# Editing an antibody against transcription-repair coupling factor

The target is transcription-repair coupling factor, or a portion of it: MSHTYLTTEELSMRIKYDARTIRNQLKDSVFLEGIHYIRPFGGRKLLFIWEPIEEELLKNSAMFECFHG

The starting antibody Fv, numbered sequentially along each chain: VH: EVKLQQSGAELVKPGASVKLSCTASGFTLIKVLIHWVKQRPGQGLEWIGRINPFFGTTKYDPKFQGKATITVDMYSNIAYLRLTSLTSEDTAVYYCGRHNVRRGDILWGAGTTVTVSS VL: DIELTQSPSSVPVTLGESVSISCRSSTSANSLYGKASLYWFLQRPGQSPQLLIYYASNLASGVSDRFSGSGSGTDFTLRISRVEAGDFGVYYCLQSYLLTLTFGSGTKLEIK

The two are predicted to dock like this:
């Protein structure tokens, strides 16, 4: 199964959260390296993996409401 | 009560298309997945694909890529399965299923029989 | 790709007996959080599938506690105590992975 890779900005548009919120509050607390995102070049660039993120959002509906509140 | 009401039986000719419906009542489509599965006469269950109605994202089994299209109308609370280029291999019962990923439950509709006959 | 192999493919059973059905996955069903995304369904003749067990071992609402599920990783078992007439049909295991589903081959429970 192929995965869908998203930049922080693409993820921001899809889930309707600020890129700053994704970087500063969700990365490494909700979205974990090696599971929900990777560093393809080992540096600052992040690629988020949509399929595990989509599953995470459905499993944690209370967290989804928190993001919208 | 929570239920999925599926459309009635279809008798269609080879080469035609059909669109099956699955109406949700007693719940909204937000935060659930809608799956579609196929069961040929006397055979097991095959997963066709699913839609996440909130994000509009779909996934399909490779066998059904190009054959099946899953859509949803959030206004009417109806999920659809469209099958194209029908052949005798498409004669089956088709079930829709509501999957609450957080709770882990899956509820299936009663099924819609499609018969492809010349 | 995930393959689920059930055994036996059919089993004749006398009312009141206990029976076990096996499901083996080609890919571990364990999630990051330790819960196995493995499910058991019964399909009675002419009916849609009915959920029995979710997350390998949790009994679905309204389902008799004569049913129990166990296992982890790649090997899973459904046990049915004191088989009743309503238990006959085909049992399917199902694995969920990244919001996709795979069904097992099915095990038919028949009256002996």
């Amino acid at each position: 199964m192929s995965h869908t890779y998203l930049t922080t900005e693409e993820l921001s548009m899809r889930i309707k959260y600020d890129a700053r919120t994704i970087r500063n509050q969700l990365k490494d607390s909700v979205f974990l390296e090696g599971i929900h995102y990777i560093r393809p070049f080992g540096g600052r660039k992040l690629l988020f993996i949509w399929e595990p993120i989509e599953e995470e959002l459905l499993k944690n509906s209370a967290m989804f409401e928190c993001f919208h509140g | 009560e929570v239920k999925l009401q599926q459309s009635g039986a279809e008798l269609v000719k080879p080469g035609a298309s059909v669109k099956l419906s699955c109406t949700a009542s007693g719940f909204t489509l937000i935060k659930v997945l809608i799956h579609w599965v196929k069961q040929r006469p006397g055979q097991g269950l095959e997963w066709i694909g699913r839609i996440n109605p909130f994000f509009g994202t779909t996934k399909y089994d490779p066998k059904f890529q190009g054959k099946a299209t899953i859509t949803v109308d959030m206004y009417s609370n109806i999920a659809y399965l469209r099958l194209t280029s029908l052949t005798s291999e498409d004669t089956a019962v088709y079930y829709c299923g509501r999957h609450n990923v957080r709770r882990g439950d899956i509820l299936w509709g009663a099924g819609t029989t499609v018969t492809v006959s010349s | 790709d995930i393959e689920l192999t059930q055994s036996p493919s059919s089993v004749p059973v006398t009312l009141g007996e206990s029976v076990s059905i096996s499901c083996r996955s080609s890919t571990s069903a364990n999630s990051l959080y330790g819960k196995a995304s493995l499910y058991w369904f019964l399909q009675r003749p002419g009916q849609s599938p009915q959920l029995l067990i979710y997350y390998a071992s949790n009994l679905a609402s309204g389902v008799s506690d004569r049913f129990s599920g166990s296992g982890s990783g790649t090997d899973f078992t459904l046990r049915i105590s004191r088989v009743e007439a309503g238990d006959f049909g085909v049992y399917y295991c199902l694995q969920s992975y990244l919001l996709t589903l795979t069904f097992g081959s099915g095990t038919k429970l028949e009256i002996k």

Every structure and effect here comes from a structure prediction model, with no binding measured.

## The heavy chain around target L58

The first design makes the edit heavy-chain L33→F in CDR-H1, where leucine rests against target L58. This is predicted to be strongly deleterious, so the starting antibody remains the incumbent, our best design so far. The model cannot place the variant reliably, though the ring may simply be too bulky.

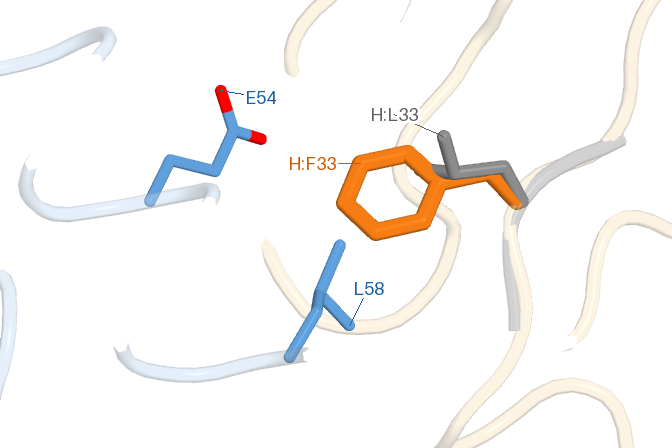
Heavy-chain L33→F is overlaid on the earlier pose near target E54 and L58, with the old side chain gray, the new one orange and target residues blue. The close-ups each come from a single predicted structure, whose polar contacts are dashed; some don't hold up in repeat predictions, and the text doesn't count them.

## CDR-L1 and the heavy-chain loops near target K59

Next come heavy-chain L29→I, light-chain S31→D and light-chain L32→Y. Heavy-chain L29 has no lasting target contact, the serine grazes target K59, and light-chain L32 touches target I35. The combination is expected to enhance affinity and becomes the incumbent. The aspartate forms a salt bridge with target K59, while the tyrosine covers target L32 and I35. Charge pairing and broader hydrophobic contact could both contribute.

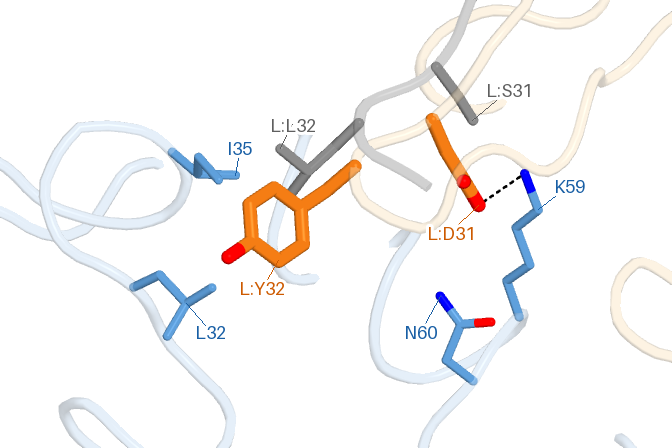
Light-chain L32→Y and S31→D appear with target L32, I35 and K59.

Heavy-chain N100→V is paired with light-chain S37→D. The asparagine skims target F67 and H68, and the serine hydrogen-bonds to target K59. Predicted to be beneficial, both edits carry forward. Valine settles against target H68, and aspartate adds another salt bridge to target K59. These gains may outweigh the aspartate's closeness to negatively charged target E55.

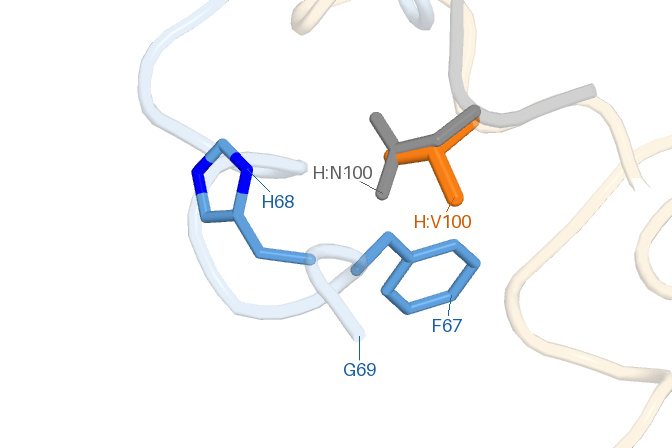
Heavy-chain N100→V is shown beside target F67, H68 and G69.

Heavy-chain V101→I comes with light-chain K35→D and Y55→M. The valine touches target L58 and K59, the tyrosine leans on target K59, and the light-chain lysine has no consistent partner. This design is expected to reduce affinity and is dropped. Isoleucine keeps valine's contacts and aspartate gains none, but methionine loses target K59, and heavy-chain R102 loses its hydrogen bond to the target S61 backbone. Either loss might matter.

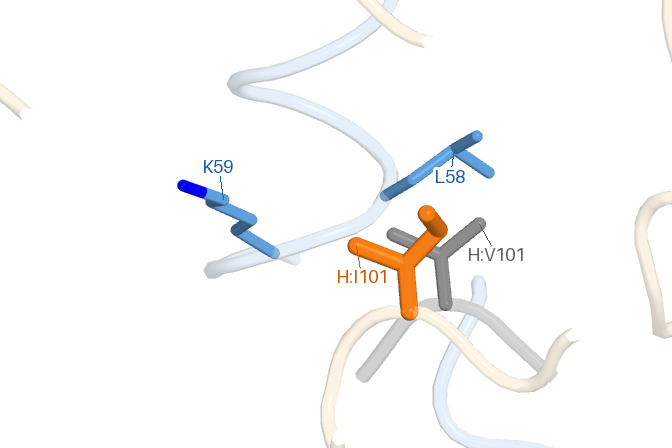
Heavy-chain V101→I sits near target L58 and K59.

Heavy-chain L33→W revisits the leucine against target L58. A large reduction in affinity is expected, and the incumbent stays. As with phenylalanine, no dependable binding geometry emerges. Together, the two edits suggest that this spot has room for leucine but not an aromatic ring.

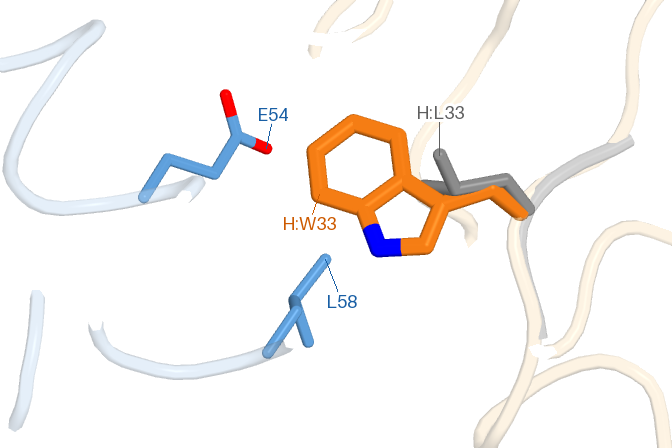
Heavy-chain L33→W is superimposed on the earlier pose beside target E54 and L58.

## Target E54, E55 and the C-terminal loop

Another design combines heavy-chain R50→H and R98→P with light-chain L99→I. Heavy-chain R50 makes a salt bridge with target E54, heavy-chain R98 brushes target G69, and the leucine lies against target E54 and E55. The set is predicted to be deleterious and is not kept. Proline reaches target F67 and isoleucine adds target L58, but the salt bridge disappears. Histidine, shorter and mostly uncharged, is a plausible contributor, though the edits cannot be separated.

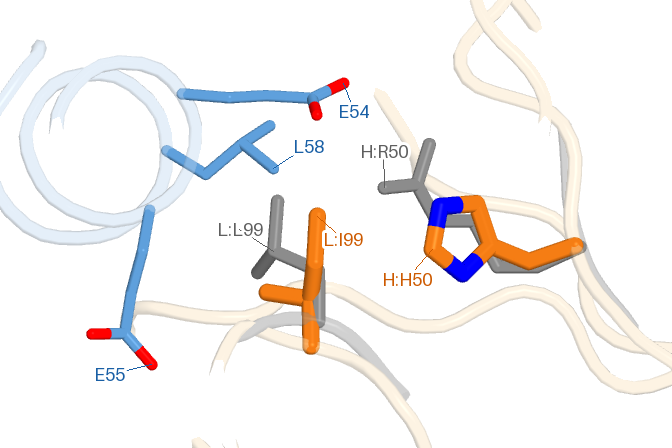
Light-chain L99→I and heavy-chain R50→H appear with target E54, E55 and L58.

Light-chain L99→I returns alongside heavy-chain R102→P. The leucine contacts target E54 and E55, while the arginine touches target N60 and E65 and hydrogen-bonds to the target S61 backbone. Affinity is expected to fall, leaving the incumbent in place. Isoleucine trades target E54 for L58. Proline meets target F64, but heavy-chain F54 and F55 both lose that residue. Proline cannot donate the hydrogen bond and may also reshape CDR-H3.

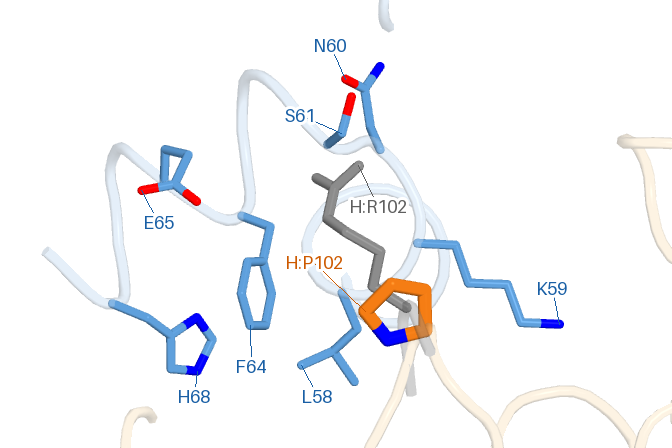
Heavy-chain R102→P is drawn among target N60, S61, F64 and E65.

## CDR-L1 and target E56

Light-chain Y33→R replaces a tyrosine that touches and hydrogen-bonds to target E56. This single edit is predicted to be beneficial, giving a new incumbent. Arginine forms a salt bridge with target E56 and lies along target N60. Neighboring light-chain Y32 also gains contact with target H36 and a hydrogen bond to target E56. A positive partner probably suits this glutamate better than a neutral one.

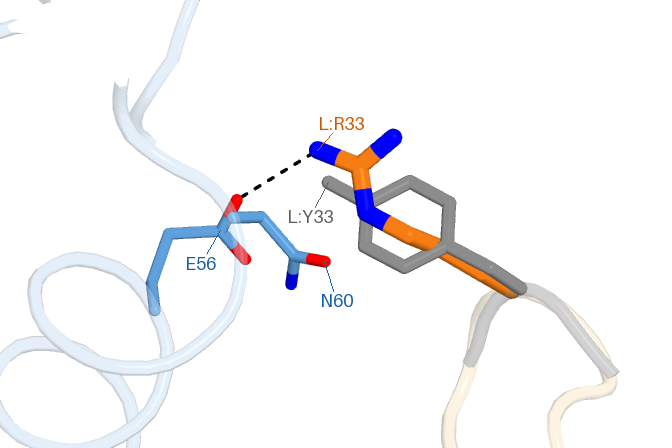
Light-chain Y33→R is shown with target E56 and N60.

## CDR-H2 and target E54

Heavy-chain N52→L swaps out an asparagine hydrogen-bonded to target E54. The prediction is neutral, and the incumbent keeps asparagine. Leucine nestles against target E54 and L58, so added packing may offset the missing bond.

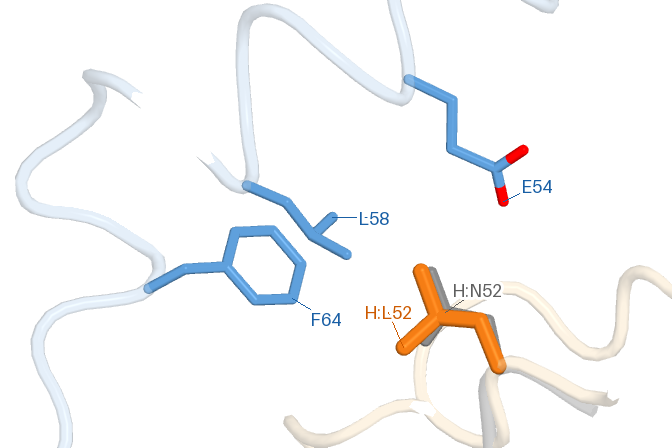
Heavy-chain N52→L lies near target E54, L58 and F64.

Heavy-chain G56→D and T57→S arrive with light-chain A56→G. Only the threonine engages the target, touching W50 and hydrogen-bonding to E54. Affinity is expected to stay about the same, and none of the edits is adopted. Serine retains the bond but loses target W50, while the other positions remain out of contact. The shared hydroxyl may be what counts.

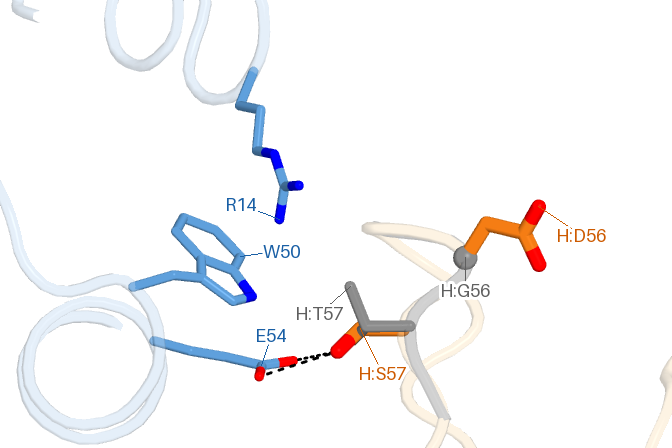
Heavy-chain T57→S and G56→D appear beside target R14, W50 and E54.

## The light chain along the acidic helix

Light-chain R33→Y and L99→H alter the arginine paired with target E56 and the leucine against target E54 and E55. Together they are predicted to be strongly deleterious and are discarded. Histidine adds target L58, but the restored tyrosine offers only a hydrogen bond in place of the salt bridge, and light-chain Y32 loses several contacts. Undoing the earlier gain probably explains part of the drop; histidine's share is uncertain.

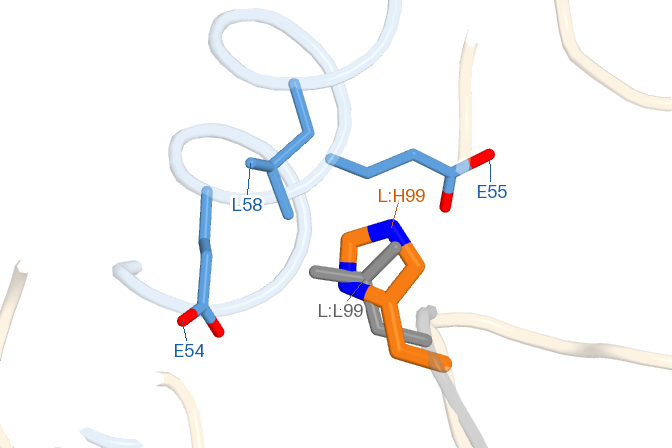
Light-chain L99→H is drawn with target E54, E55 and L58.

Light-chain A56→G, at a position without target contact, now accompanies light-chain L99→G at target E54 and E55. The pair is expected to reduce affinity, so the incumbent stands. Light-chain G99 only grazes target E55. Because the alanine edit also appeared in a neutral design, lost leucine packing is the likelier cause.

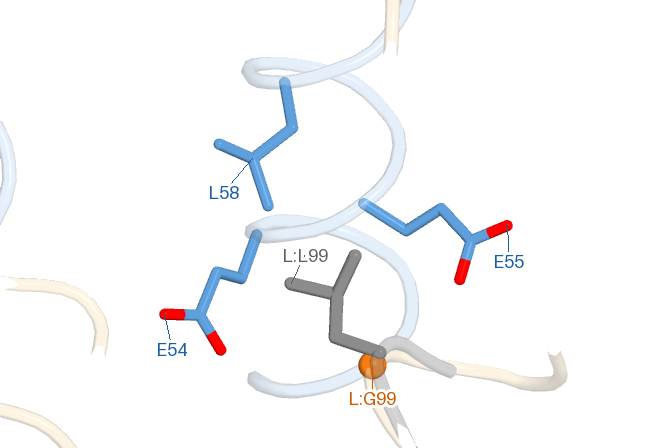
Light-chain L99→G sits beside target E54, E55 and L58.

## CDR-H2 between target W50 and F64

Heavy-chain V32→I, F54→L and F55→T come together. The valine has no persistent contact, heavy-chain F54 meets target F64 and F67, and heavy-chain F55 sits among target I15, W50, L57 and F64. Predicted to be deleterious, the design is set aside. Neither isoleucine nor leucine holds a target contact, and threonine retains only target W50. The smaller replacements for the rings probably cannot span this hydrophobic patch.

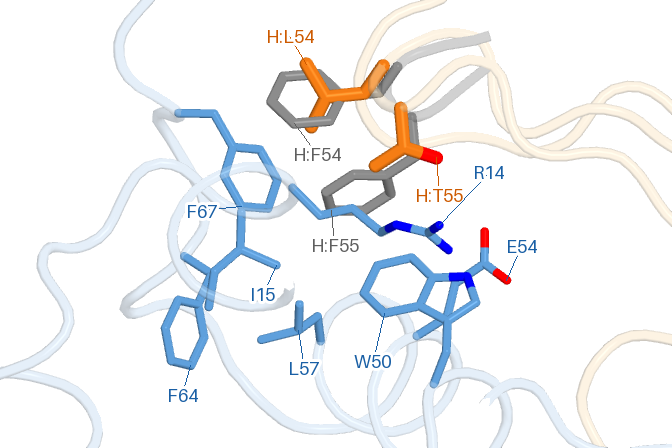
Heavy-chain F55→T and F54→L are shown with target I15, W50, L57, F64 and F67.

Heavy-chain T57→S then appears alone, changing the threonine that touches target W50 and bonds to target E54. It is predicted to be neutral and is not carried forward. Serine again keeps only the hydrogen bond, suggesting that threonine's methyl group contributes little.

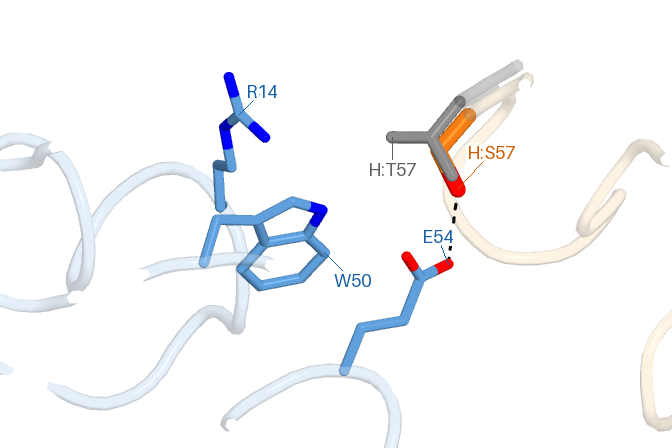
Heavy-chain T57→S lies near target R14, W50 and E54.

Combining heavy-chain N52→L and T57→S edits two hydrogen-bond partners of target E54 at once. Little change in affinity is expected, and the incumbent remains. Leucine contacts target E54, L58 and F64, while serine preserves its bond. The apparent trade of polar contact for packing seems to hold in combination.

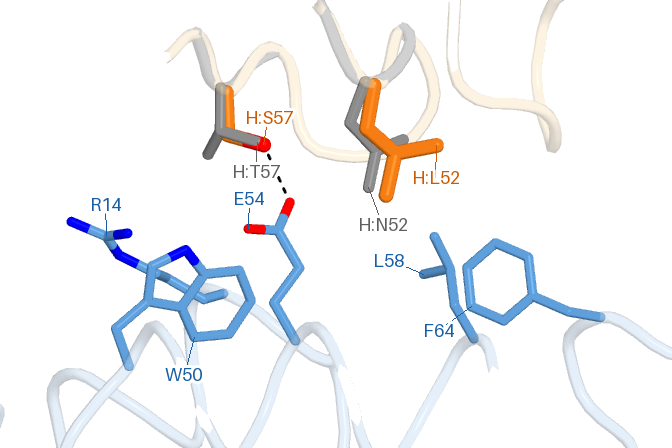
Heavy-chain N52→L and T57→S appear with target W50, E54, L58 and F64.

## CDR-L3 and the target's N-terminus

Heavy-chain K31→L joins light-chain Y97→M and L98→P. The lysine skims target F67 and H68, and the tyrosine touches target M1. Light-chain L98 rests on target E51 and P52 and makes a backbone hydrogen bond to target E55. This design is expected to reduce affinity sharply and is rejected. The new leucine engages target F67 and H68, but methionine loses target M1 and proline keeps only target E51. Proline lacks a backbone NH, which could explain the missing bond and some of the decline.

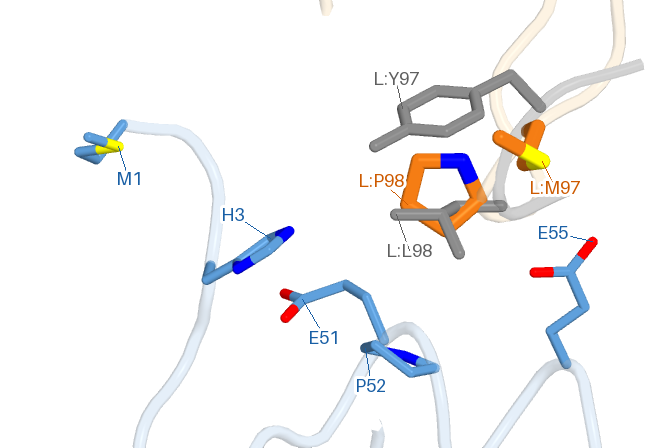
Light-chain L98→P and Y97→M are drawn beside target M1, E51, P52 and E55.

## The whole interface

The best design carries heavy-chain L29→I and N100→V with light-chain S31→D, L32→Y, Y33→R and S37→D. Together, these edits are expected to enhance affinity greatly over the start.

Its sequence is: VH: EVKLQQSGAELVKPGASVKLSCTASGFTIIKVLIHWVKQRPGQGLEWIGRINPFFGTTKYDPKFQGKATITVDMYSNIAYLRLTSLTSEDTAVYYCGRHVVRRGDILWGAGTTVTVSS VL: DIELTQSPSSVPVTLGESVSISCRSSTSANDYRGKADLYWFLQRPGQSPQLLIYYASNLASGVSDRFSGSGSGTDFTLRISRVEAGDFGVYYCLQSYLLTLTFGSGTKLEIK

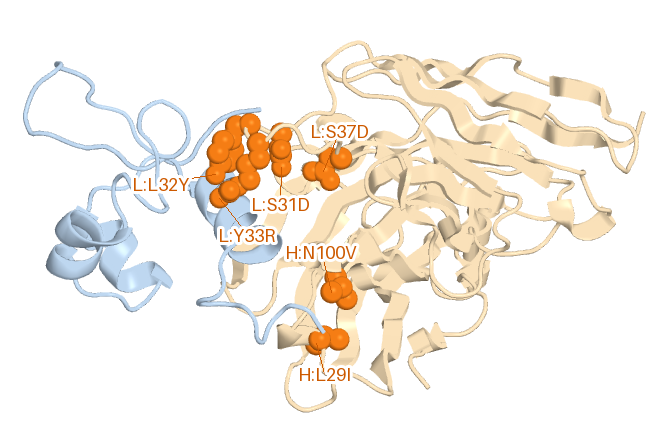
The final complex shows the target in pale blue, the antibody in pale orange and side chains changed from the start as orange spheres.

The predictions favor complementary charges along the target helix: light-chain D31 and D37 for target K59, light-chain R33 for target E56, and the retained heavy-chain R50 and K59 for target E54 and E51, respectively. They also favor aromatic rings at heavy-chain 54 and 55 and light-chain 32, and leucines at heavy-chain 33 and light-chain 98 and 99. Heavy-chain 52 tolerates asparagine or leucine, and heavy-chain 57 threonine or serine.

The clearest predicted liability is an aromatic ring at heavy-chain 33. With less certainty, because the edits came in groups, the predictions also discourage proline at heavy-chain 102 or light-chain 98, shrinking the CDR-H2 rings, and giving up the salt bridge to target E54.